The target is an ATP-binding protein from Nocardiopsis.

Target sequence: MSSAYFDGRPDQVSRIRDWSRSATGLDHDSADPVMLVVSELVTNAVRHSASGSRYGRVRVTVEVLPGQVVLVSVTDDGPRPGRTTSLPRLPVHADELREGGHGLRLVNELSERWWWTGGAGGPLTVWSLIDPQRDLHRV

Starting minibinder sequence: SKEKEKLRRLFAGFGGDPEDIIITIFRVLARRFKDNPKIANELLNAMKEVFKELGLKDPDELYEAFEKVKKQ

Modelled complex:
């Protein structure tokens, strides 16, 4: 398992994405869905939690399972003061897509399953299970 | 074995009792090795051992319960 903390700034997203590719040890094509999911989850954490505040951070984990199946997680710093936890949900309406809600739709498309733990006024962890070869197995 | 130890760390780190999530992981892994039943059975046996060590339900019972729901 690879784990690291990053500053919760938008300019760190490309660094976090590159780190996640290296953490998988997979070839570029197999690592692409992992990088995309990590990028979207980090962007969501920075946008909707204290991770995006001054001194905020995100924790990213990458675990490669047998057969090169990958489990990732992103843990935020919890809600900003005076705010409640913003639980992840898929956008279902065009207005939400206009507001930049495409990221979790991409996560849902690329994940075998995704879910969250924690919250309730504290850190929220969002998990994704990814099989980079899923489409090949369906053919 | 290395694979059993990876699974032990993974399941111990969830911070809850995510039995349905663990069964989903097993189903993905079994699908990944569908053309190699020896490896798929080895993974199933390793998962059963880790479930017993963590005090979780037998995965065969959980897998059968999920298959019933899918057929409904």

All structures and binding effects described here are computed predictions, not measurements.

## Candidate 1: I21M+R32Y+F33Y

On the binder's second helix, Ile21 rests against target Trp115, and Phe33 against Pro66 and Gly67. Binder Arg32 touches target His137 and hydrogen-bonds to Gln133 and the Gly67 backbone. With these edits the predicted grip loosens, so the starting design remains the template. The candidate cannot be placed reliably on the target, but tyrosine may be unable to reproduce arginine's hydrogen bonds.

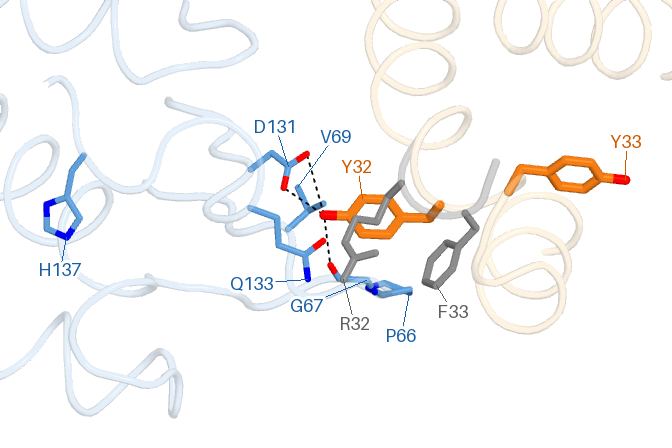
R32Y+F33Y, with old side chains gray and new ones orange, near target Pro66, Gly67, Gln133 and His137 in blue. Throughout, dashed lines are the polar contacts of just the one model drawn; only those that persist from model to model count as bonds in the text.

## Candidate 2: K6R+L10D+T24D+L29Q

In the binder's first helix, Lys6 hydrogen-bonds to the target's Val64 backbone, and Leu10 meets Leu65 and Leu71. In its second, Thr24 hydrogen-bonds to target Arg113, and Leu29 touches Val69. The predicted effect is favorable, and this becomes the template.

The binder shifts. Its Asp24 forms a salt bridge with target Arg113, and Gln29 lies against Leu65 and Val69, while Arg6 has no lasting partner and Asp10 only grazes the target. Binder Phe11 gains target Thr117, Gly15 makes a backbone hydrogen bond to Arg113, Phe14 trades Leu71 and Trp127 for Trp114, and Asp20 loses its Arg113 salt bridge. The new charge pair plausibly helps, though no edit is isolated.

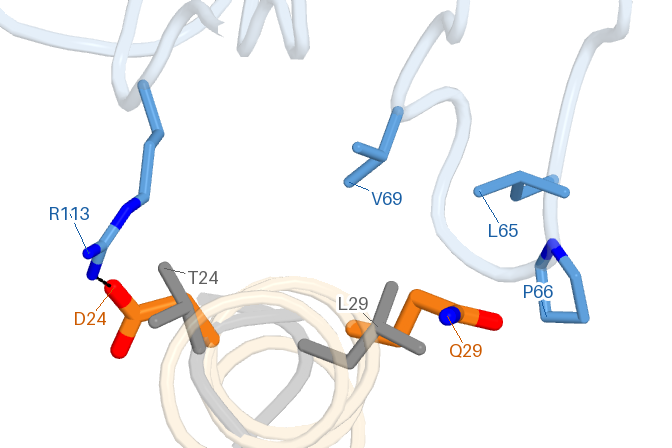
L29Q+T24D beside target Leu65, Pro66, Val69 and Arg113.

## Candidate 3: D20E+I21V+R32L+F33W

Binder Asp20 brushes target Arg113, Ile21 contacts Arg113 and Trp115, and Phe33 covers Pro66 and Gly67. Binder Arg32 pairs with target Asp131 and hydrogen-bonds to Gln133. Predicted binding deteriorates, and the template stays. No dependable placement emerges, but leucine can make neither of arginine's polar bonds, which may contribute.

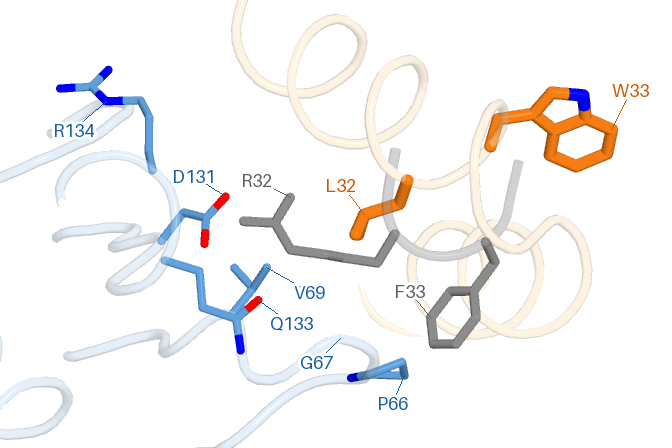
R32L+F33W near target Pro66, Gly67, Asp131 and Gln133.

## Candidate 4: D10E+F14L+R27E

Binder Asp10 skims target Trp116 through Gly118, and Arg27, on the second helix, skims Glu112. Phe14, in the binder loop between these helices, leans on target Trp114. The computed call is a large loss, and the edits are dropped. The new contacts are uncertain; leucine may be a poor substitute for a flat ring against tryptophan.

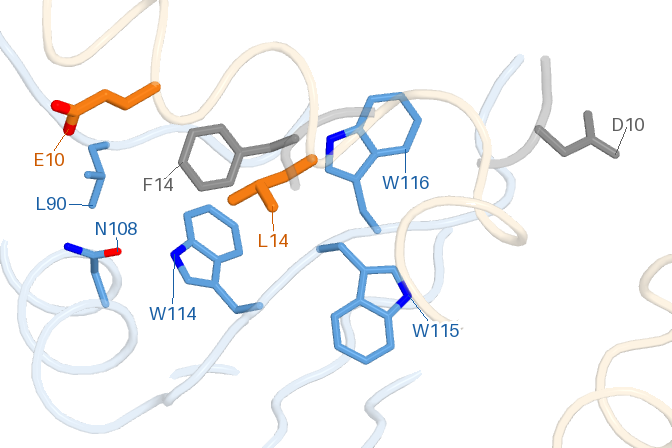
F14L+D10E with target Trp114, Trp115 and Trp116.

## Candidate 5: I21L+I25E+V28A+L43A

Along the binder's second helix, Ile21 meets target Arg113 and Trp115, Ile25 meets Trp115 and Leu129, and Val28 sits among Val69, Glu112, Leu129 and Asp131. Leu43, on its third helix, touches target Pro66. Given these edits, the binder is expected to bind far worse, so the template stands. No clear binding position is found. Putting a charge into a greasy patch while shrinking nearby side chains probably undermines the packing.

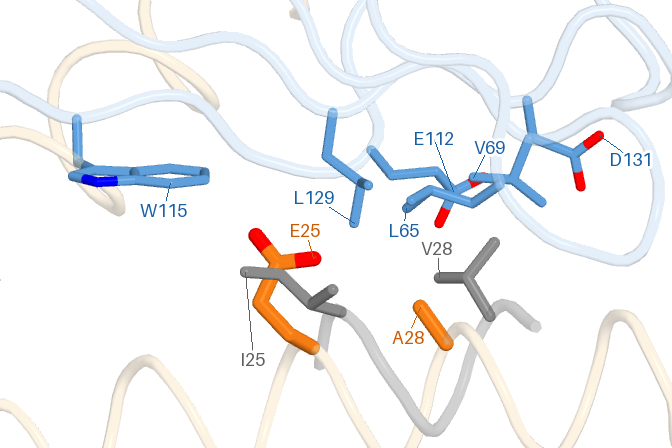
I25E+V28A, overlaid on the template's pose, near target Val69, Trp115 and Leu129.

## Candidate 6: F11E+F33R+L43V

Phe11, on the binder's first helix, lies against target Trp115 and Thr117, while binder Phe33 and Leu43 share target Pro66. The edits greatly loosen the modelled grip and are discarded. The complex is too uncertain to show contacts, but exchanging aromatic rings for charged groups likely makes these surfaces costlier to bury.

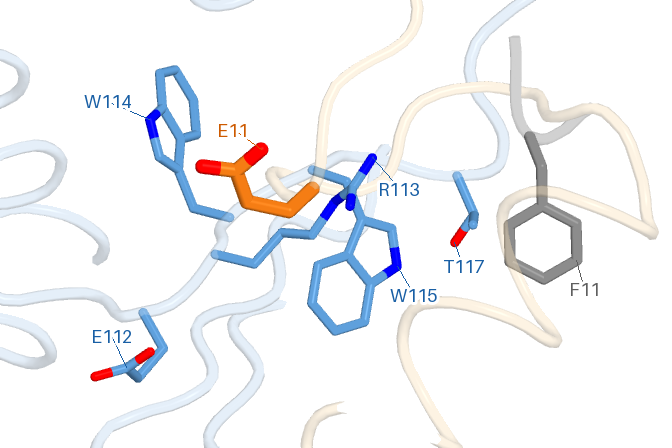
F11E, overlaid on the template's pose, near target Trp115 and Thr117.

## Candidate 7: G15V+V28A

The binder's loop residue Gly15 makes a backbone hydrogen bond to target Arg113, and its Val28 nestles against target Val69 and Leu129. The prediction is strongly unfavorable, leaving the template unchanged. Without a trustworthy pose, two explanations remain open: valine may restrict a loop that needs glycine's flexibility, and alanine may leave a gap at the interface.

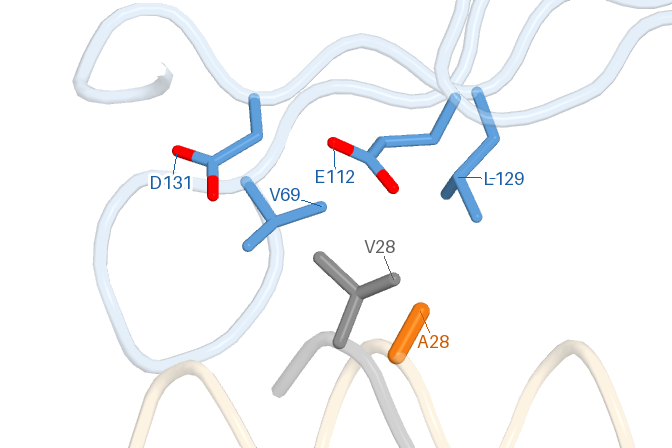
V28A, overlaid on the template's pose, among target Val69, Glu112, Leu129 and Asp131.

## Candidate 8: I21Y+Q29M+L43R

Binder Ile21 contacts target Arg113 and Trp115, Gln29 contacts Leu65 and Val69, and Leu43 contacts Pro66. Computed binding deteriorates sharply, and the template is kept. The binder's position is unresolved. Tyrosine may crowd its site, and arginine may be poorly suited to proline's nonpolar ring.

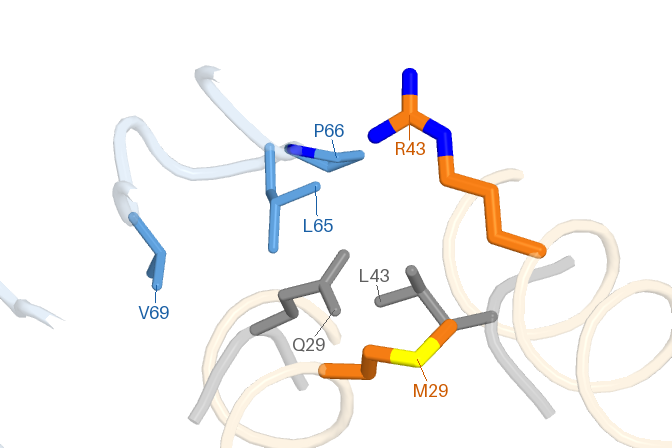
L43R+Q29M, overlaid on the template's pose, near target Leu65, Pro66 and Val69.

## Candidate 9: E3D+D20S+F33L

Glu3, on the binder's first helix, has no persistent contact in the template. Binder Asp20 grazes target Arg113, and Phe33 covers Pro66 and Gly67. The predicted call is a gain, and all three edits carry forward.

Binder Ser20 hydrogen-bonds to target Arg113, Leu33 keeps the ring's former partners, and Asp3 remains unengaged. Binder Leu43 leaves target Pro66, and Asp24 loses its packing against Arg113 but keeps the salt bridge. Serine's bond may contribute, and leucine seems sufficient to cover the target loop.

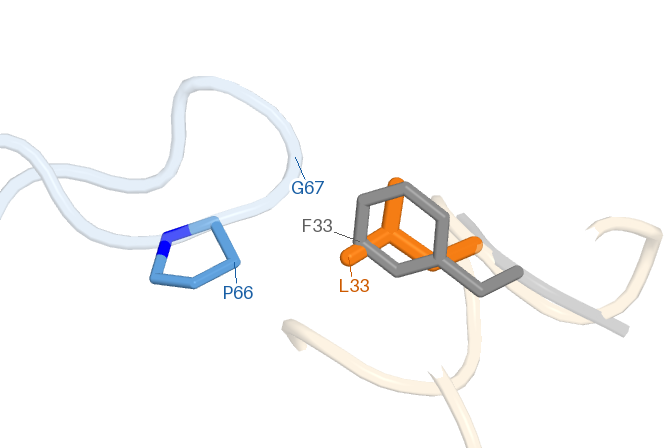
F33L beside target Pro66 and Gly67.

## Candidate 10: F14R+L33E

Binder Phe14 now only skims target Trp115 through Thr117, while Leu33 rests on Pro66 and Gly67. With these edits, the binder is expected to bind much worse, and neither is retained. No reliable arrangement emerges. Both edits put charges near largely nonpolar target groups, which probably offer little compensation for shedding water.

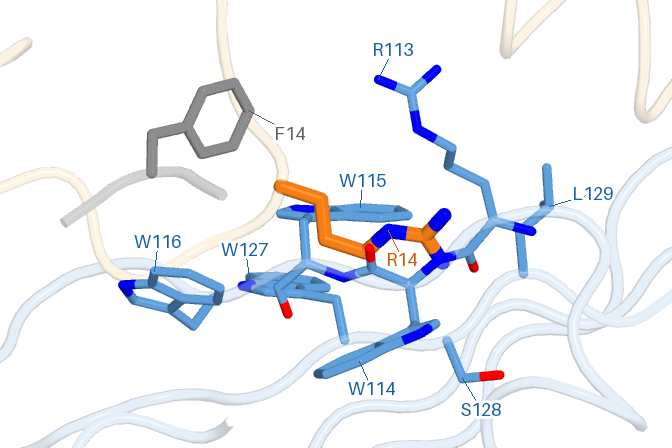
F14R, overlaid on the template's pose, near target Trp115, Trp116 and Trp127.

## Candidate 11: D24L+L33S

Binder Asp24 holds a salt bridge to target Arg113, and Leu33 covers the Pro66 and Gly67 loop. The predicted grip becomes far looser, so the template stays. The new contacts cannot be read, but the chemistry suggests a double mismatch: leucine cannot pair with a charge, and serine offers proline little nonpolar surface.

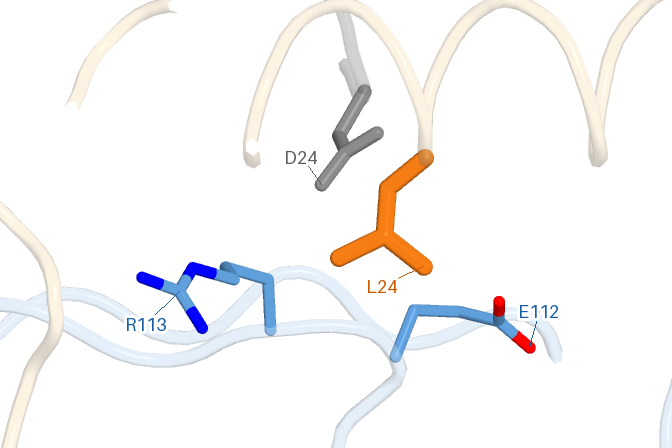
D24L near target Glu112 and Arg113.

## Candidate 12: I21F+V28I+R32Q

Binder Ile21 lies against target Arg113 and Trp115, and Val28 against Val69, Glu112, Leu129 and Asp131. Binder Arg32 pairs with target Asp131 and bonds to the Gln133 backbone. The computed verdict is strongly unfavorable, and the edits are set aside. The placement is doubtful. Larger side chains may not fit at 21 and 28, and neutral glutamine cannot preserve the salt bridge.

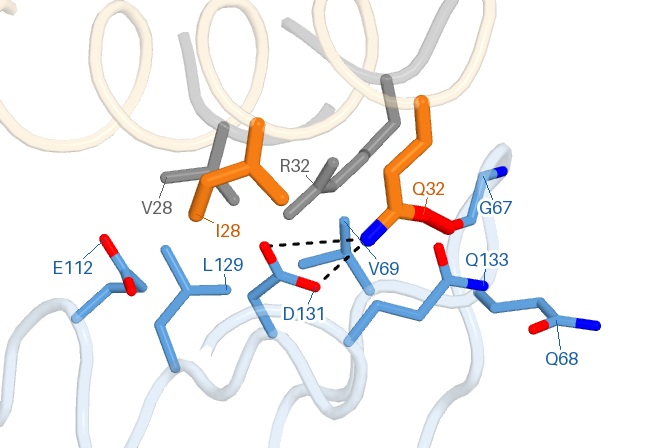
R32Q+V28I near target Val69, Leu129, Asp131 and Gln133.

## Candidate 13: L7F+D10L

On the binder's first helix, Leu7 has no regular target partner, and Asp10 just reaches target Thr117 and Gly118. Predicted binding improves, making this the template.

The binder shifts again. Its Phe7 makes no lasting contact and Leu10 only brushes target Leu71, but Arg6 and Arg9 form salt bridges with target Glu63. Binder Phe14 regains target Trp127, while Ile25 loses Trp115. The benefit therefore seems indirect, perhaps from reseating the first helix. Leucine was also the starting residue at 10, a reminder that an edit in a successful group need not be useful itself.

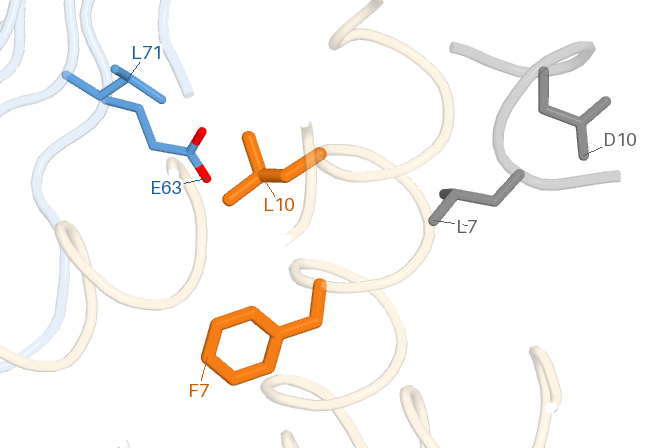
D10L+L7F, with the old binder overlaid on the new pose, near target Glu63 and Leu71.

## Candidate 14: D17Q+I25L

Asp17 sits in a binder loop without a stable target contact, and binder Ile25 touches target Leu129. The modelled call is a gain, and both edits enter the template. Binder Leu25 reaches target Leu65 as well as Leu129, Gln17 stays unengaged, and Gln29 loses a hydrogen bond to the Pro66 backbone. Leucine branches farther from the backbone than isoleucine and may fill this hydrophobic site better, although removing the loop's charge could also matter.

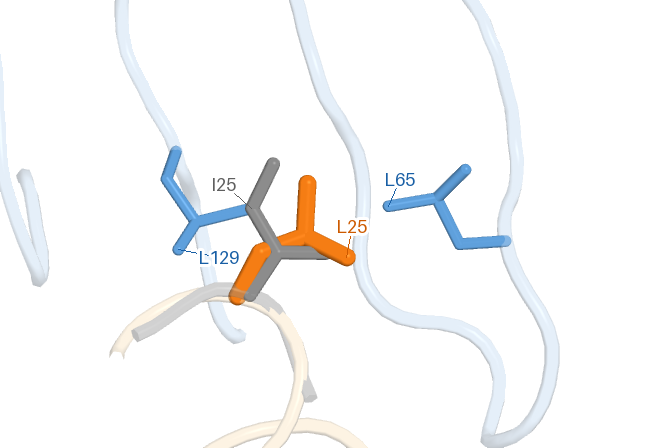
I25L beside target Leu65 and Leu129.

## Candidate 15: L25I+I39F+N41Q

Binder Leu25 spans target Leu65 and Leu129, while Ile39 and Asn41, on the binder's third helix, have no consistent target partners. This candidate is expected to bind far worse, and the template holds.

Binder Ile25 keeps only target Leu129, Phe39 reaches Pro66, and Gln41 remains free. Binder Gln17 and Gln29 gain hydrogen bonds, but Phe14 loses target Trp115, and Ser20 and Asp24 lose some contact with Arg113. The additions apparently do not make up for poorer central packing.

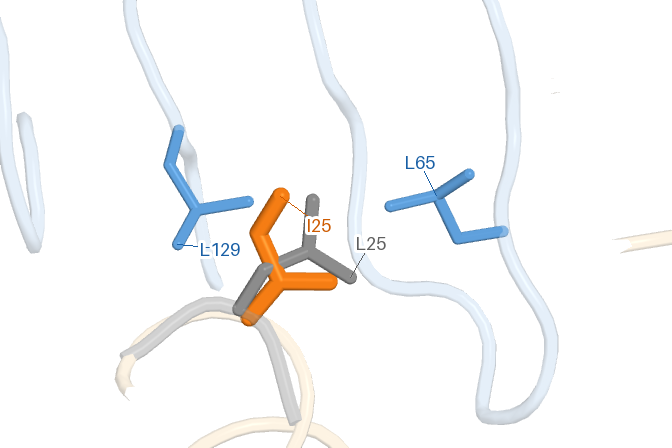
L25I beside target Leu65 and Leu129.

## Candidate 16: R6H+F14M+L25V+R31K

Binder Arg6 pairs with target Glu63, and Arg31, on the second helix, with Glu112 and Asp131. Binder Phe14 contacts target Leu71, Trp115 and Trp127, and Leu25 contacts Leu65 and Leu129. The edits loosen the predicted grip greatly and are dropped.

Binder His6 touches target Leu65 in place of the salt bridge, Met14 retains only Trp115, Val25 only Leu129, and Lys31 only Asp131. Lost packing and lost charge pairing probably add up.

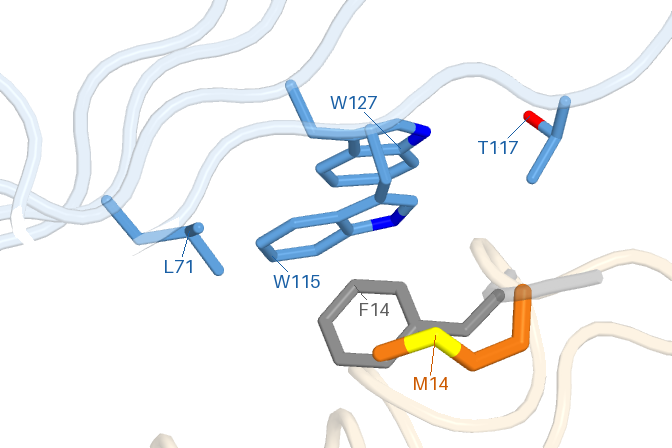
F14M near target Leu71, Trp115, Thr117 and Trp127.

## Candidate 17: A30V+F66Y

Neither Ala30, on the binder's second helix, nor Phe66, on its fourth, keeps contact with the target. The predicted effect is unfavorable, and the template is unchanged. The replacements do not engage the target either, so contacts do not explain the result.

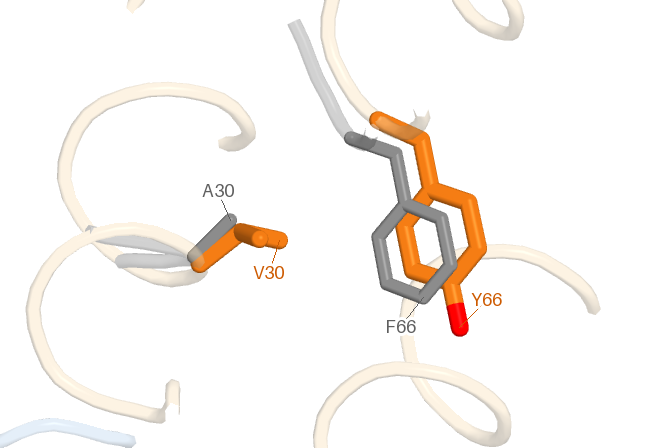
A30V+F66Y, with no target residue near enough to draw.

## Candidate 18: K4L+E42R+F66Y

Binder Lys4, Glu42 and Phe66, on the first, third and fourth helices, all lack lasting target contacts. Computed binding remains comparable, and the template stays. The new side chains are likewise unengaged. Elsewhere, binder Arg6 gains packing, Val28 loses target Leu129, and Gln29 exchanges some packing for a hydrogen bond to the Pro66 backbone, changes that may offset each other.

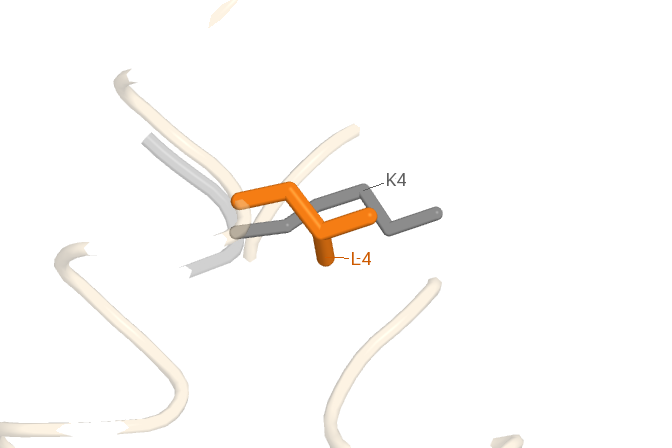
K4L, with no target residue within drawing range.

## Candidate 19: I39F+L56S

Binder Ile39, on the third helix, and Leu56, in a loop, have no stable target partners. The predicted call is a large loss, and the edits are discarded. There is no dependable complex whose contacts could explain this. The edits may disturb the binder's own hydrophobic packing.

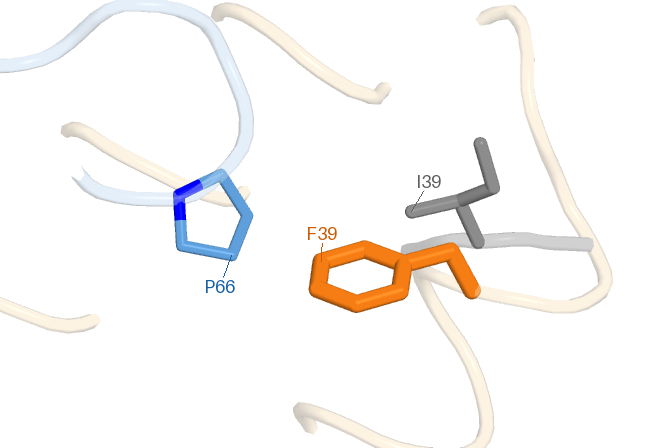
I39F near target Pro66.

## What the predictions favor

The best design is candidate 14, which has a confidently modelled interface and is predicted to bind far better than the start. It carries E3D+K6R+L7F+D17Q+D20S+T24D+I25L+L29Q+F33L, with position 10 back at leucine.

Final sequence: SKDKERFRRLFAGFGGQPESIIIDLFRVQARRLKDNPKIANELLNAMKEVFKELGLKDPDELYEAFEKVKKQ

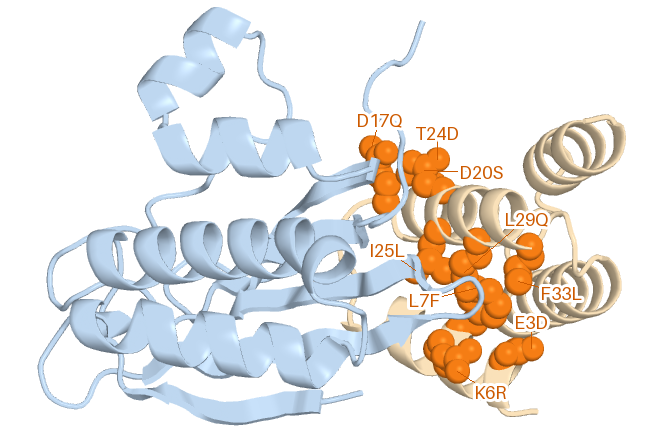
The whole final complex, with the target pale blue, the binder pale orange and side chains that differ from the start as orange spheres.

The predictions favor a closely fitted hydrophobic center, supplied by the binder's second helix and the preceding loop. That means an aromatic Phe14 against target Leu71, Trp115 and Trp127, Ile21 against Trp115, Leu25 across Leu65 and Leu129, and a compact Val28 against Val69 and Leu129. Binder Leu10 adds contact with target Leu71, while Gln29, Leu33 and Leu43 gather around target Pro66.

Around this center, they favor complementary polar groups. Binder Arg6 and Arg9 face target Glu63, Ser20 and Asp24 hold Arg113, Arg31 pairs with Glu112 and Asp131, and Arg32 engages Asp131 and the Gln133 backbone.

Because every candidate combines edits, preferences at single positions remain inferences. With that limit, the predictions argue against charges at binder positions 11, 14, 25, 33 and 43, aromatic rings at 21, resizing Val28, replacing Phe14 or Gly15, and removing the salt bridges at 24, 31 and 32. They also favor caution with nonpolar residues away from the interface, where edits can lower predicted binding without touching the target.